# Side-chain swaps in a minibinder against a DUF6074 family protein

The target was a DUF6074 family protein from the Rhizobium/Agrobacterium group, and the binder was a helical minibinder of 92 residues.

Target sequence: MSNQLDFFALLEPTAKILPFPPRRLLSLIEGAAQRVHAATPADQPQTMLNEVGILMLRYLLNGIDEDTAYAQAMGYQSAVQAEIHRLKWSGRRPDPRGVA

Starting binder sequence: HNYIKGKNMSKEDKQANAILQYVYDILEQLSPESKAEVSGITEKELKLILLSAAKKIIEIFQRRMPEQLSDDNKKVLNIIKEYLSEQIKELQ

Predicted structure:
């Protein structure tokens, strides 16, 4: 299995094609989280929806049924949110001293 | 590329254009050999499949997760859906 799904999977309607290798999906989650986290606060909700929609588009184009594609997309959204939380906590601290 | 056109582009129009660019980038990533050799699908038919899938995703979001869509999400999705509906109609 390759590291990238391609158009050929869409052209073979009887074949079940796995969406991504695990390493590829993890990389996608990390990249999406960085892009969402880097967006302005006003743009973050739409940026998140864009990332989820693009993943779902790849699934549907590869012949995955709507119910499975949606479930995978919602799992992806949750994973991206978790990674954003990790980025926030690793890079943010309140001033612990309260100096003046 | 600027898929949504107009003098008075809102923030939502700009966001819709960014998403449409991503959709069309996927179409460009498809190899010419795949279009001609394996599928028997014309370029017009392939574009119709891609745009219809993108429109279906918007409809899935609107149907299955309406409470998770912000007001801005709703506006952007409607803009994209209208654009895709028009493009699909032109291809048919």
């Amino acid at each position: 299995m390759s590291n990238q799904l391609d158009f050929f999977a869409l052209l073979e309607p009887t074949a079940k094609i796995l969406p991504f290798p695990p390493r590829r999906l993890l990389s996608l989650i990390e990249g999406a989280a960085q892009r969402v986290h880097a967006a302005t606060p006003a743009d973050q909700p739409q940026t998140m929806l864009n990332e989820v929609g693009i993943l779902m588009l790849r699934y549907l184009l590869n012949g995955i049924d709507e119910d499975t594609a949606y479930a995978q997309a919602m799992g992806y959204q949750s994973a991206v949110q978790a990674e954003i939380h990790r980025l926030k906590w690793s890079g943010r601290r309140p001033d612990p001293r309260g100096v003046a | 590329h600027n898929y949504i056109k107009g003098k008075n582009m809102s923030k939502e129009d700009k966001q819709a254009n960014a998403i449409l660019q991503y959709v069309y980038d996927i179409l460009e990533q498809l190899s010419p050999e795949s279009k001609a050799e394996v599928s028997g699908i014309t370029e017009k038919e392939l574009k119709l499949i891609l745009l219809s899938a993108a429109k279906k995703i918007i409809e899935i979001f609107q149907r299955r997760m309406p409470e998770q869509l912000s007001d801005d999400n709703k506006k952007v999705l409607n803009i994209i859906k209208e654009y895709l509906s028009e493009q699909i109609k032109e291809l048919q």

The site lay on a helical stretch of the target, from Ala42 to Met74. It combined hydrophobic residues, including Leu49, Ile54, Met56, Leu57, Leu60 and Leu61, with the polar Gln46 and Asn50 and the acidic Asp43, Glu66 and Asp67.

All structures and binding outcomes here were computed, and none was measured in an experiment. Each step made one swap in the parent sequence, meaning the best binder up to that point, and was compared with it. The starting binder could not be placed on the target with confidence.

## Step 1: Val76 to Leu

Swapping Val76 to Leu in the binder's third helix was predicted to weaken binding. Leucine is slightly longer and just as nonpolar, but neither version had a reliable pose to explain the loss. Valine stayed.

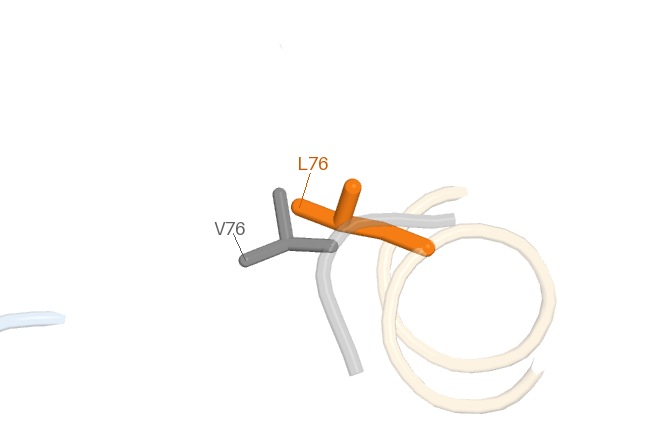
Val76 (gray) to Leu (orange), with the old binder laid onto the new pose; target residues, blue in close-ups, were too distant to draw. These views use one predicted model apiece and draw its polar contacts as dashes; only those that persist from model to model count as bonds in the text.

## Step 2: Arg63 to Tyr

With Arg63 changed to Tyr in its second helix, the binder was predicted to bind more weakly. A flexible, positive side chain became a neutral ring, though the placement was too uncertain to say what either touched. The swap was dropped.

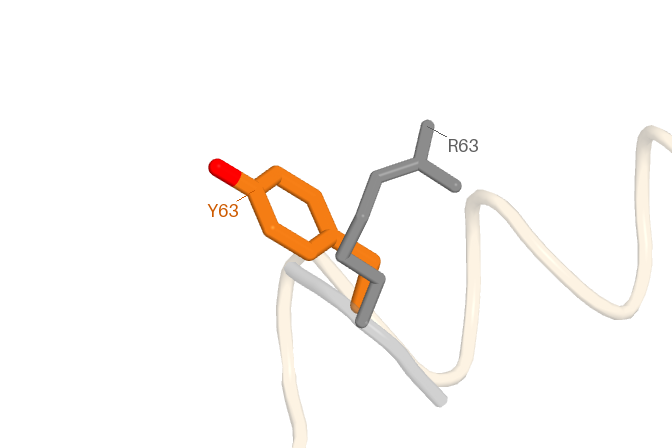
Arg63 to Tyr, with the old binder overlaid on the new pose and no target residue near enough to show.

## Step 3: Asn73 to Asp

Asn73 to Asp, in the binder's third helix, also gave weaker predicted binding. Aspartate keeps nearly the same shape while adding a negative charge and giving up a hydrogen-bond donor. Without a dependable pose the cause remained open, and asparagine was retained.

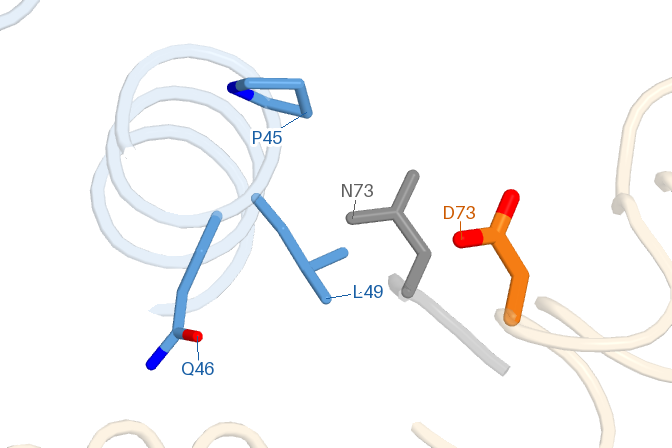
Asn73 to Asp beside target Pro45, Gln46 and Leu49.

## Step 4: Arg64 to Met

The variant carrying Arg64 to Met was expected to bind more weakly than the parent sequence and was set aside. This second-helix position kept a long side chain and lost its charge, but no trustworthy contacts were available for either version.

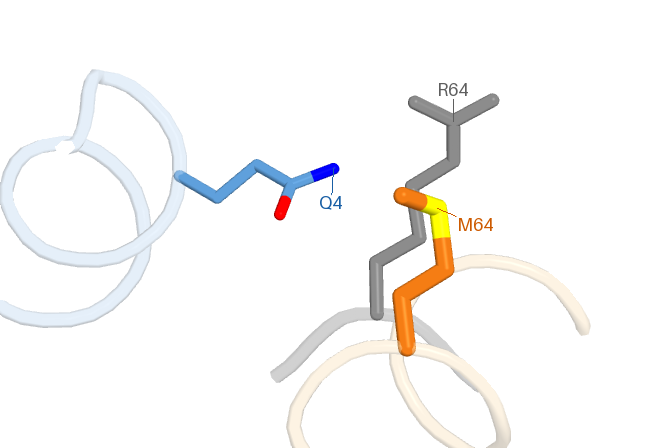
Arg64 to Met near target Gln4, with the old binder superimposed on the new pose.

## Step 5: Ile57 to Tyr

Predicted binding weakened when Ile57 was swapped to Tyr in the binder's second helix. A broader side chain with a polar tip may have been harder to accommodate, although the uncertain poses could not confirm this. Isoleucine remained.

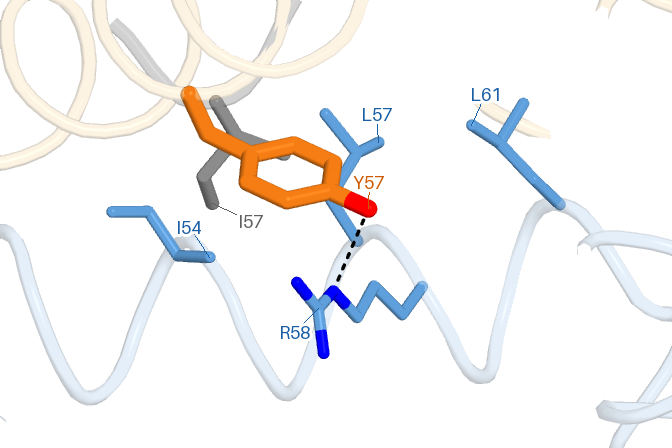
Ile57 to Tyr with target Ile54, Leu57, Arg58 and Leu61, the old binder laid onto the new pose.

## Step 6: Tyr22 to Leu

Tyr22 to Leu, in the first helix, produced a binder predicted to bind more weakly, so it was not kept. The aromatic ring gave way to a branched and still sizeable side chain. Neither binder settled clearly enough on the target to show why that mattered.

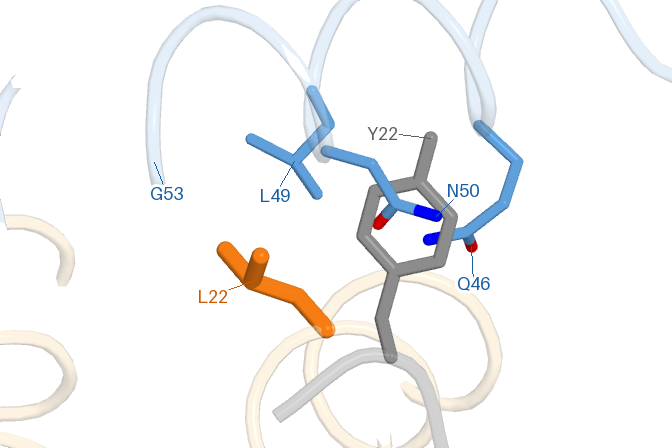
Tyr22 to Leu with target Gln46, Leu49, Asn50 and Gly53, the old binder overlaid on the new pose.

## Step 7: Phe61 to Gln

Changing Phe61 to Gln in the binder's second helix weakened computed binding, and phenylalanine stayed. The loss of a large nonpolar surface was a plausible cause, inferred from chemistry alone because both poses were unreliable.

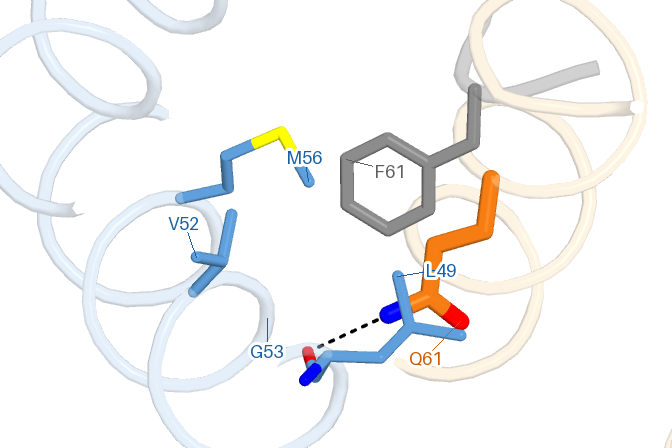
Phe61 to Gln among target Leu49, Val52, Gly53 and Met56.

## Step 8: Val23 to Met

After Val23 was swapped to Met in the first helix, the binder was expected to bind more weakly. Methionine is longer and more flexible, but there were no dependable contacts to compare. The starting binder remained the parent sequence.

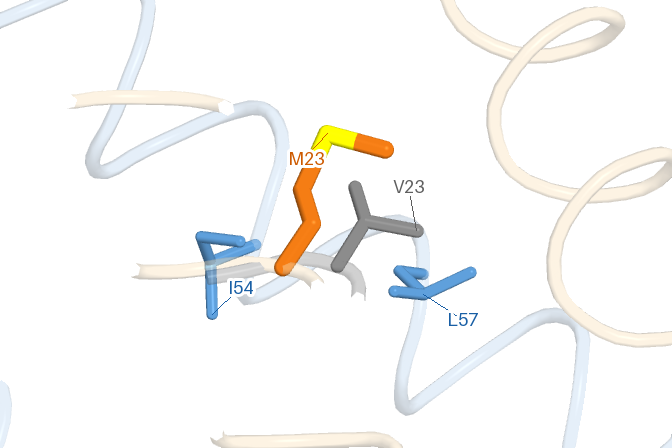
Val23 to Met next to target Ile54 and Leu57.

## Step 9: Lys11 to Leu

Lys11 to Leu, in the binder's first helix, left predicted binding about the same. The lysine's contacts were unknown in the poorly placed parent sequence, and the leucine made no consistent contact with the target. The swap was not adopted.

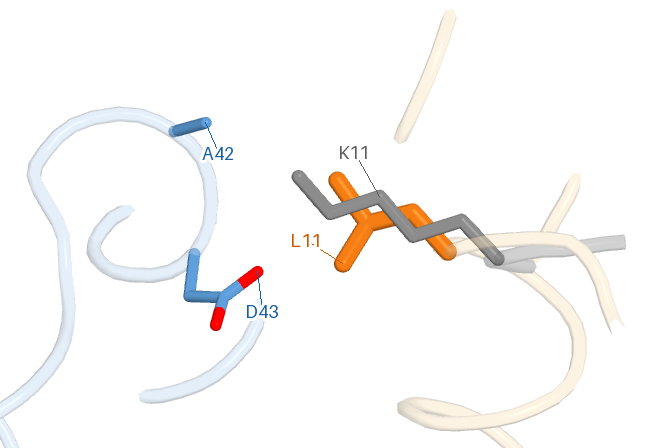
Lys11 to Leu near target Ala42 and Asp43.

## Step 10: Leu50 to Val

With Leu50 changed to Val in its second helix, the binder was predicted to bind far more tightly. Where the parent sequence had lacked a reliable pose, Val50 now rested against target Leu61.

Valine is shorter than leucine but still hydrophobic, so it may have let the helix sit closer to this leucine-rich part of the target. The variant became the parent sequence.

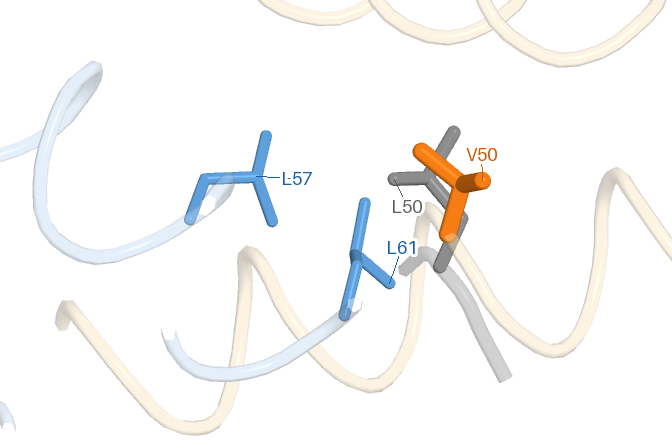
Leu50 to Val alongside target Leu57 and Leu61.

## Step 11: Ala54 to Lys

Ala54 to Lys, one turn along the same helix, gave a binder predicted to bind far more weakly. Alanine had only grazed target Leu57, and with lysine the binder could no longer be placed reliably.

A long, charged side chain probably fitted poorly beside that nonpolar residue. A position with little contact can still matter by leaving room, and alanine was kept.

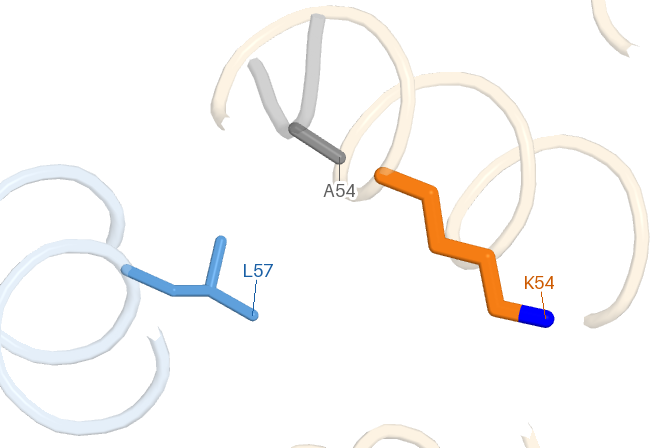
Binder Ala54 to Lys beside target Leu57.

## Step 12: Tyr22 to Gly

Swapping Tyr22 to Gly in the binder's first helix tightened predicted binding. Tyrosine had packed against target Ile54, whereas glycine hardly reached it, so the local contacts did not explain the gain.

Removing the side chain may have eased crowding in a way that the bulkier leucine of step 6 could not, although that swap was made in a different parent sequence. Gly22 was carried forward with Val50.

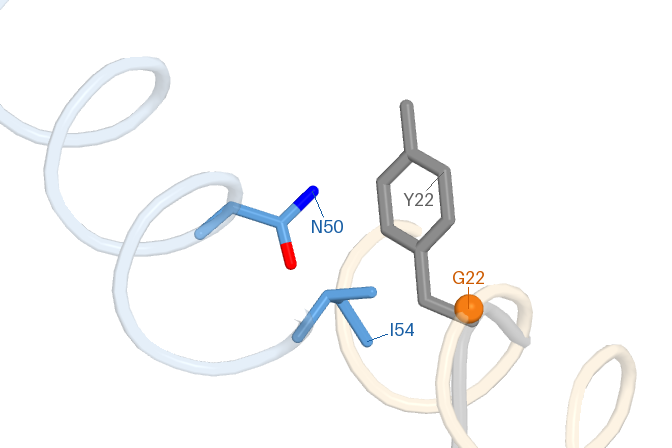
Tyr22 to Gly with target Asn50 and Ile54.

## Step 13: Ile49 to Tyr

Computed binding hardly changed when Ile49 was swapped to Tyr in the binder's second helix. Isoleucine had leaned on target Gln4. Tyrosine instead packed against target Leu61 and hydrogen-bonded to the backbone of Leu60 and Leu61.

The new interactions may only have offset the lost packing and the cost of taking polar groups out of water. The parent sequence kept isoleucine.

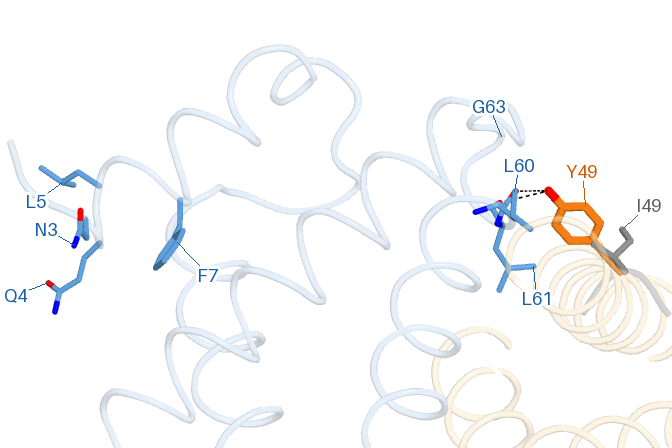
Ile49 to Tyr among target residues including Gln4, Phe7, Leu60 and Leu61.

## Step 14: Lys56 to Asn

The binder was predicted to bind more weakly after Lys56 was changed to Asn in its second helix. Lysine had lain against target Glu66 and formed a salt bridge with it, while asparagine found no lasting partner on the target. Both reach and positive charge probably mattered here, and lysine stayed.

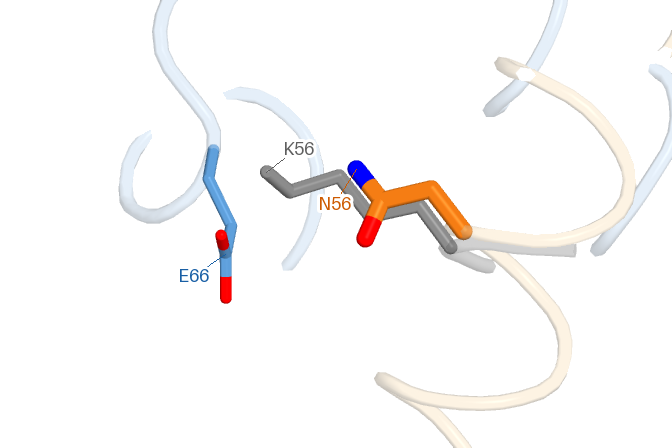
Lys56 to Asn near target Glu66.

## Step 15: Ile19 to Phe

Ile19 to Phe, in the first helix, yielded a binder expected to bind more tightly. Isoleucine had touched target Gln46 and Asn50, whereas phenylalanine covered Asn50, Gly53 and Ile54. A glycine leaves a shallow hollow on a helix, which plausibly suited the flat ring.

Elsewhere, binder Gln15 gained a backbone hydrogen bond with target Asn50, binder Ile57 met target Gly53, and binder Met65 reached target Leu49. Binder Ile26 lost its contact with target Ile54. The benefit may therefore have come partly from a broader resettling of the interface. Phe19 joined Gly22 and Val50 in the parent sequence.

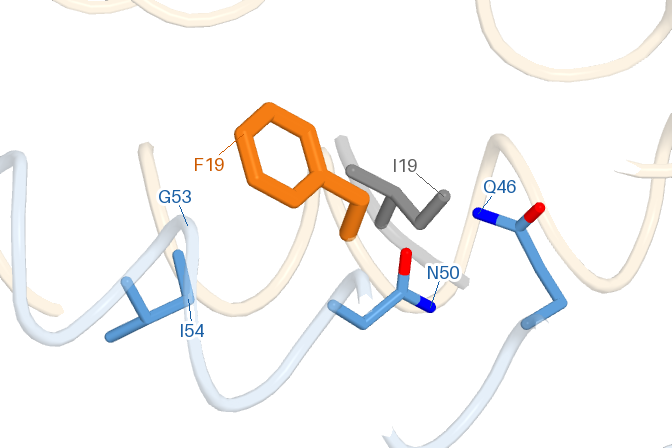
Ile19 to Phe with target Gln46, Asn50, Gly53 and Ile54.

## Step 16: Ala18 to Ser

Changing Ala18 to Ser in the binder's first helix made little difference to predicted binding. Both small side chains merely brushed target Asn50, so the added hydroxyl apparently found nothing useful to do. Alanine was retained.

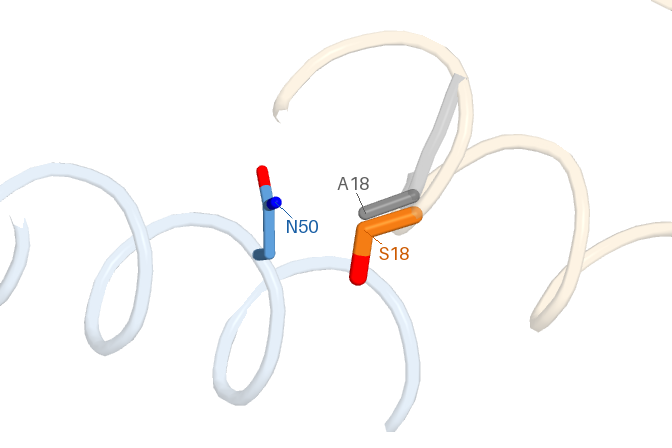
Ala18 to Ser beside target Asn50.

## Step 17: Arg63 to Lys

With Arg63 swapped to Lys in the second helix, the binder was predicted to bind about as tightly as before. Arginine's salt bridge to target Glu66 disappeared, and lysine made no regular contact in its place.

That bridge therefore seemed dispensable. Since tyrosine had fared worse in step 2, a flexible, positive side chain may have mattered more than the exact pairing. Arginine stayed.

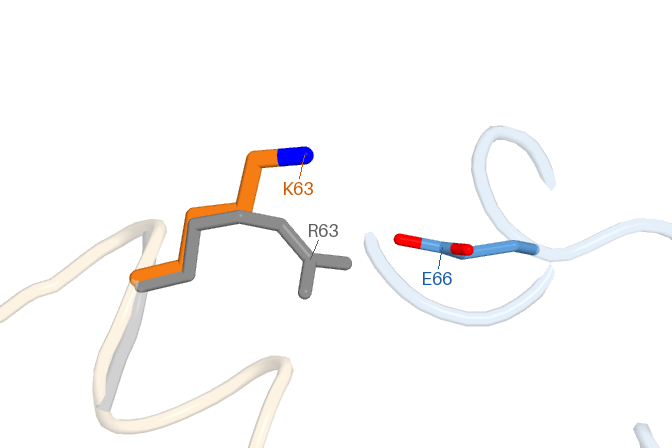
Arg63 to Lys with target Glu66.

## Step 18: Lys11 to His

Predicted binding held roughly level with Lys11 changed to His in the binder's first helix. A hydrogen bond to target Asp43 replaced the salt bridge to the same residue. Together with the leucine result in step 9, this suggested a tolerant position. The swap was not carried forward.

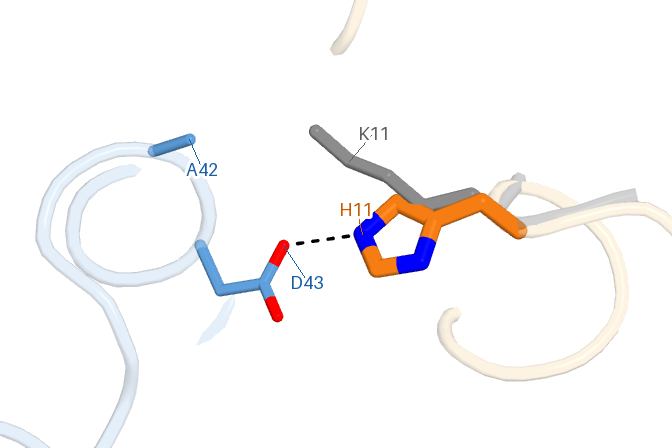
Lys11 to His next to target Ala42 and Asp43.

## Step 19: Gln15 to Arg

Gln15 to Arg, in the binder's first helix, left expected binding essentially unchanged. Glutamine had hydrogen-bonded to target Asp43, packed against Gln46 and made a backbone hydrogen bond with Asn50. Arginine lay against Asp43 and Gln46 and formed a salt bridge with Asp43, without the Asn50 bond.

Meanwhile, binder Lys11 lost its own bridge to target Asp43, so one charge pair seemed simply to replace another. Glutamine was kept.

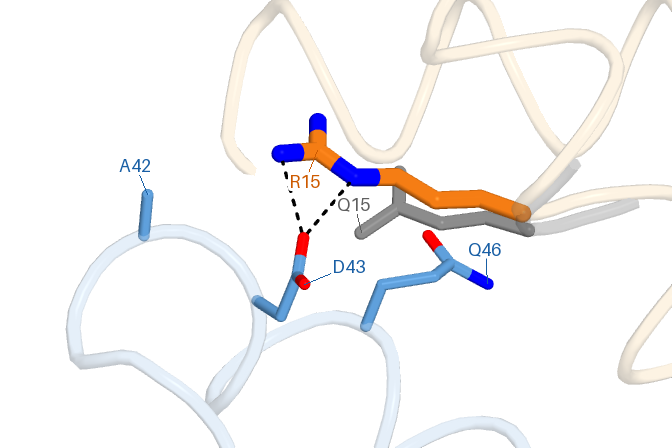
Gln15 to Arg near target Ala42, Asp43 and Gln46.

## The best design: Ile19 to Phe, Tyr22 to Gly and Leu50 to Val

The top-ranked variant was the one from step 15, which carried all three retained swaps. It was predicted to bind far more tightly than the starting binder, with a confidently modelled interface.

Final binder sequence: HNYIKGKNMSKEDKQANAFLQGVYDILEQLSPESKAEVSGITEKELKLIVLSAAKKIIEIFQRRMPEQLSDDNKKVLNIIKEYLSEQIKELQ

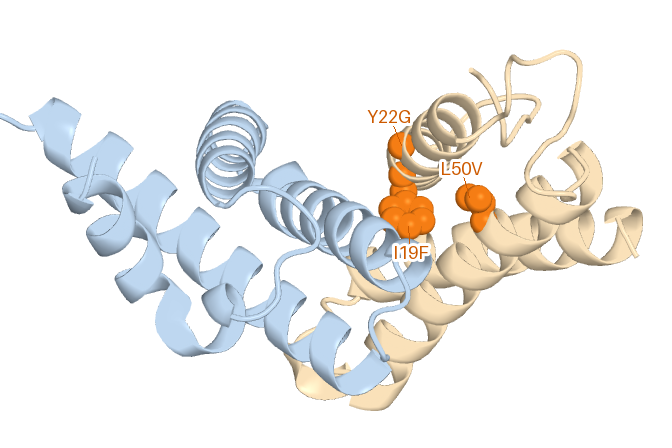
The whole final complex, with the target pale blue, the binder pale orange and the changes at Phe19, Gly22 and Val50 marked by orange spheres.

## What this target wants from a binder

The predictions favored a hydrophobic face with carefully sized side chains. On the binder's first helix, aromatic Phe19 lay over target Gly53 and Ile54, while Val23 and Ile26 met target Leu57. On its second helix, compact Val50 and Ala53 sat against target Leu61, and the larger Ile57, Ile60 and Phe61 gathered around target Met56. Binder Met65 and Leu77 covered target Leu49. Leaving room also appeared to matter, with glycine preferred at binder position 22 and alanine at 54.

Around that face, the predictions favored long, positive side chains near the target's acidic residues, most clearly binder Lys56 against target Glu66. Binder Arg64 paired with target Glu66 and Asp67, and the neutral amide of binder Asn73 hydrogen-bonded to target Gln46. Rearranging the polar contacts at target Asp43 brought no predicted gain.

The choices to avoid in the binder were, above all, lysine at 54 and leucine at 50, followed by a short, neutral residue at 56 and bulk at 22. Tyrosine at 57 or 63, glutamine at 61, methionine at 23 or 64, aspartate at 73 and leucine at 76 were also predicted to weaken binding, although those comparisons lacked reliable poses and offer less certain guidance.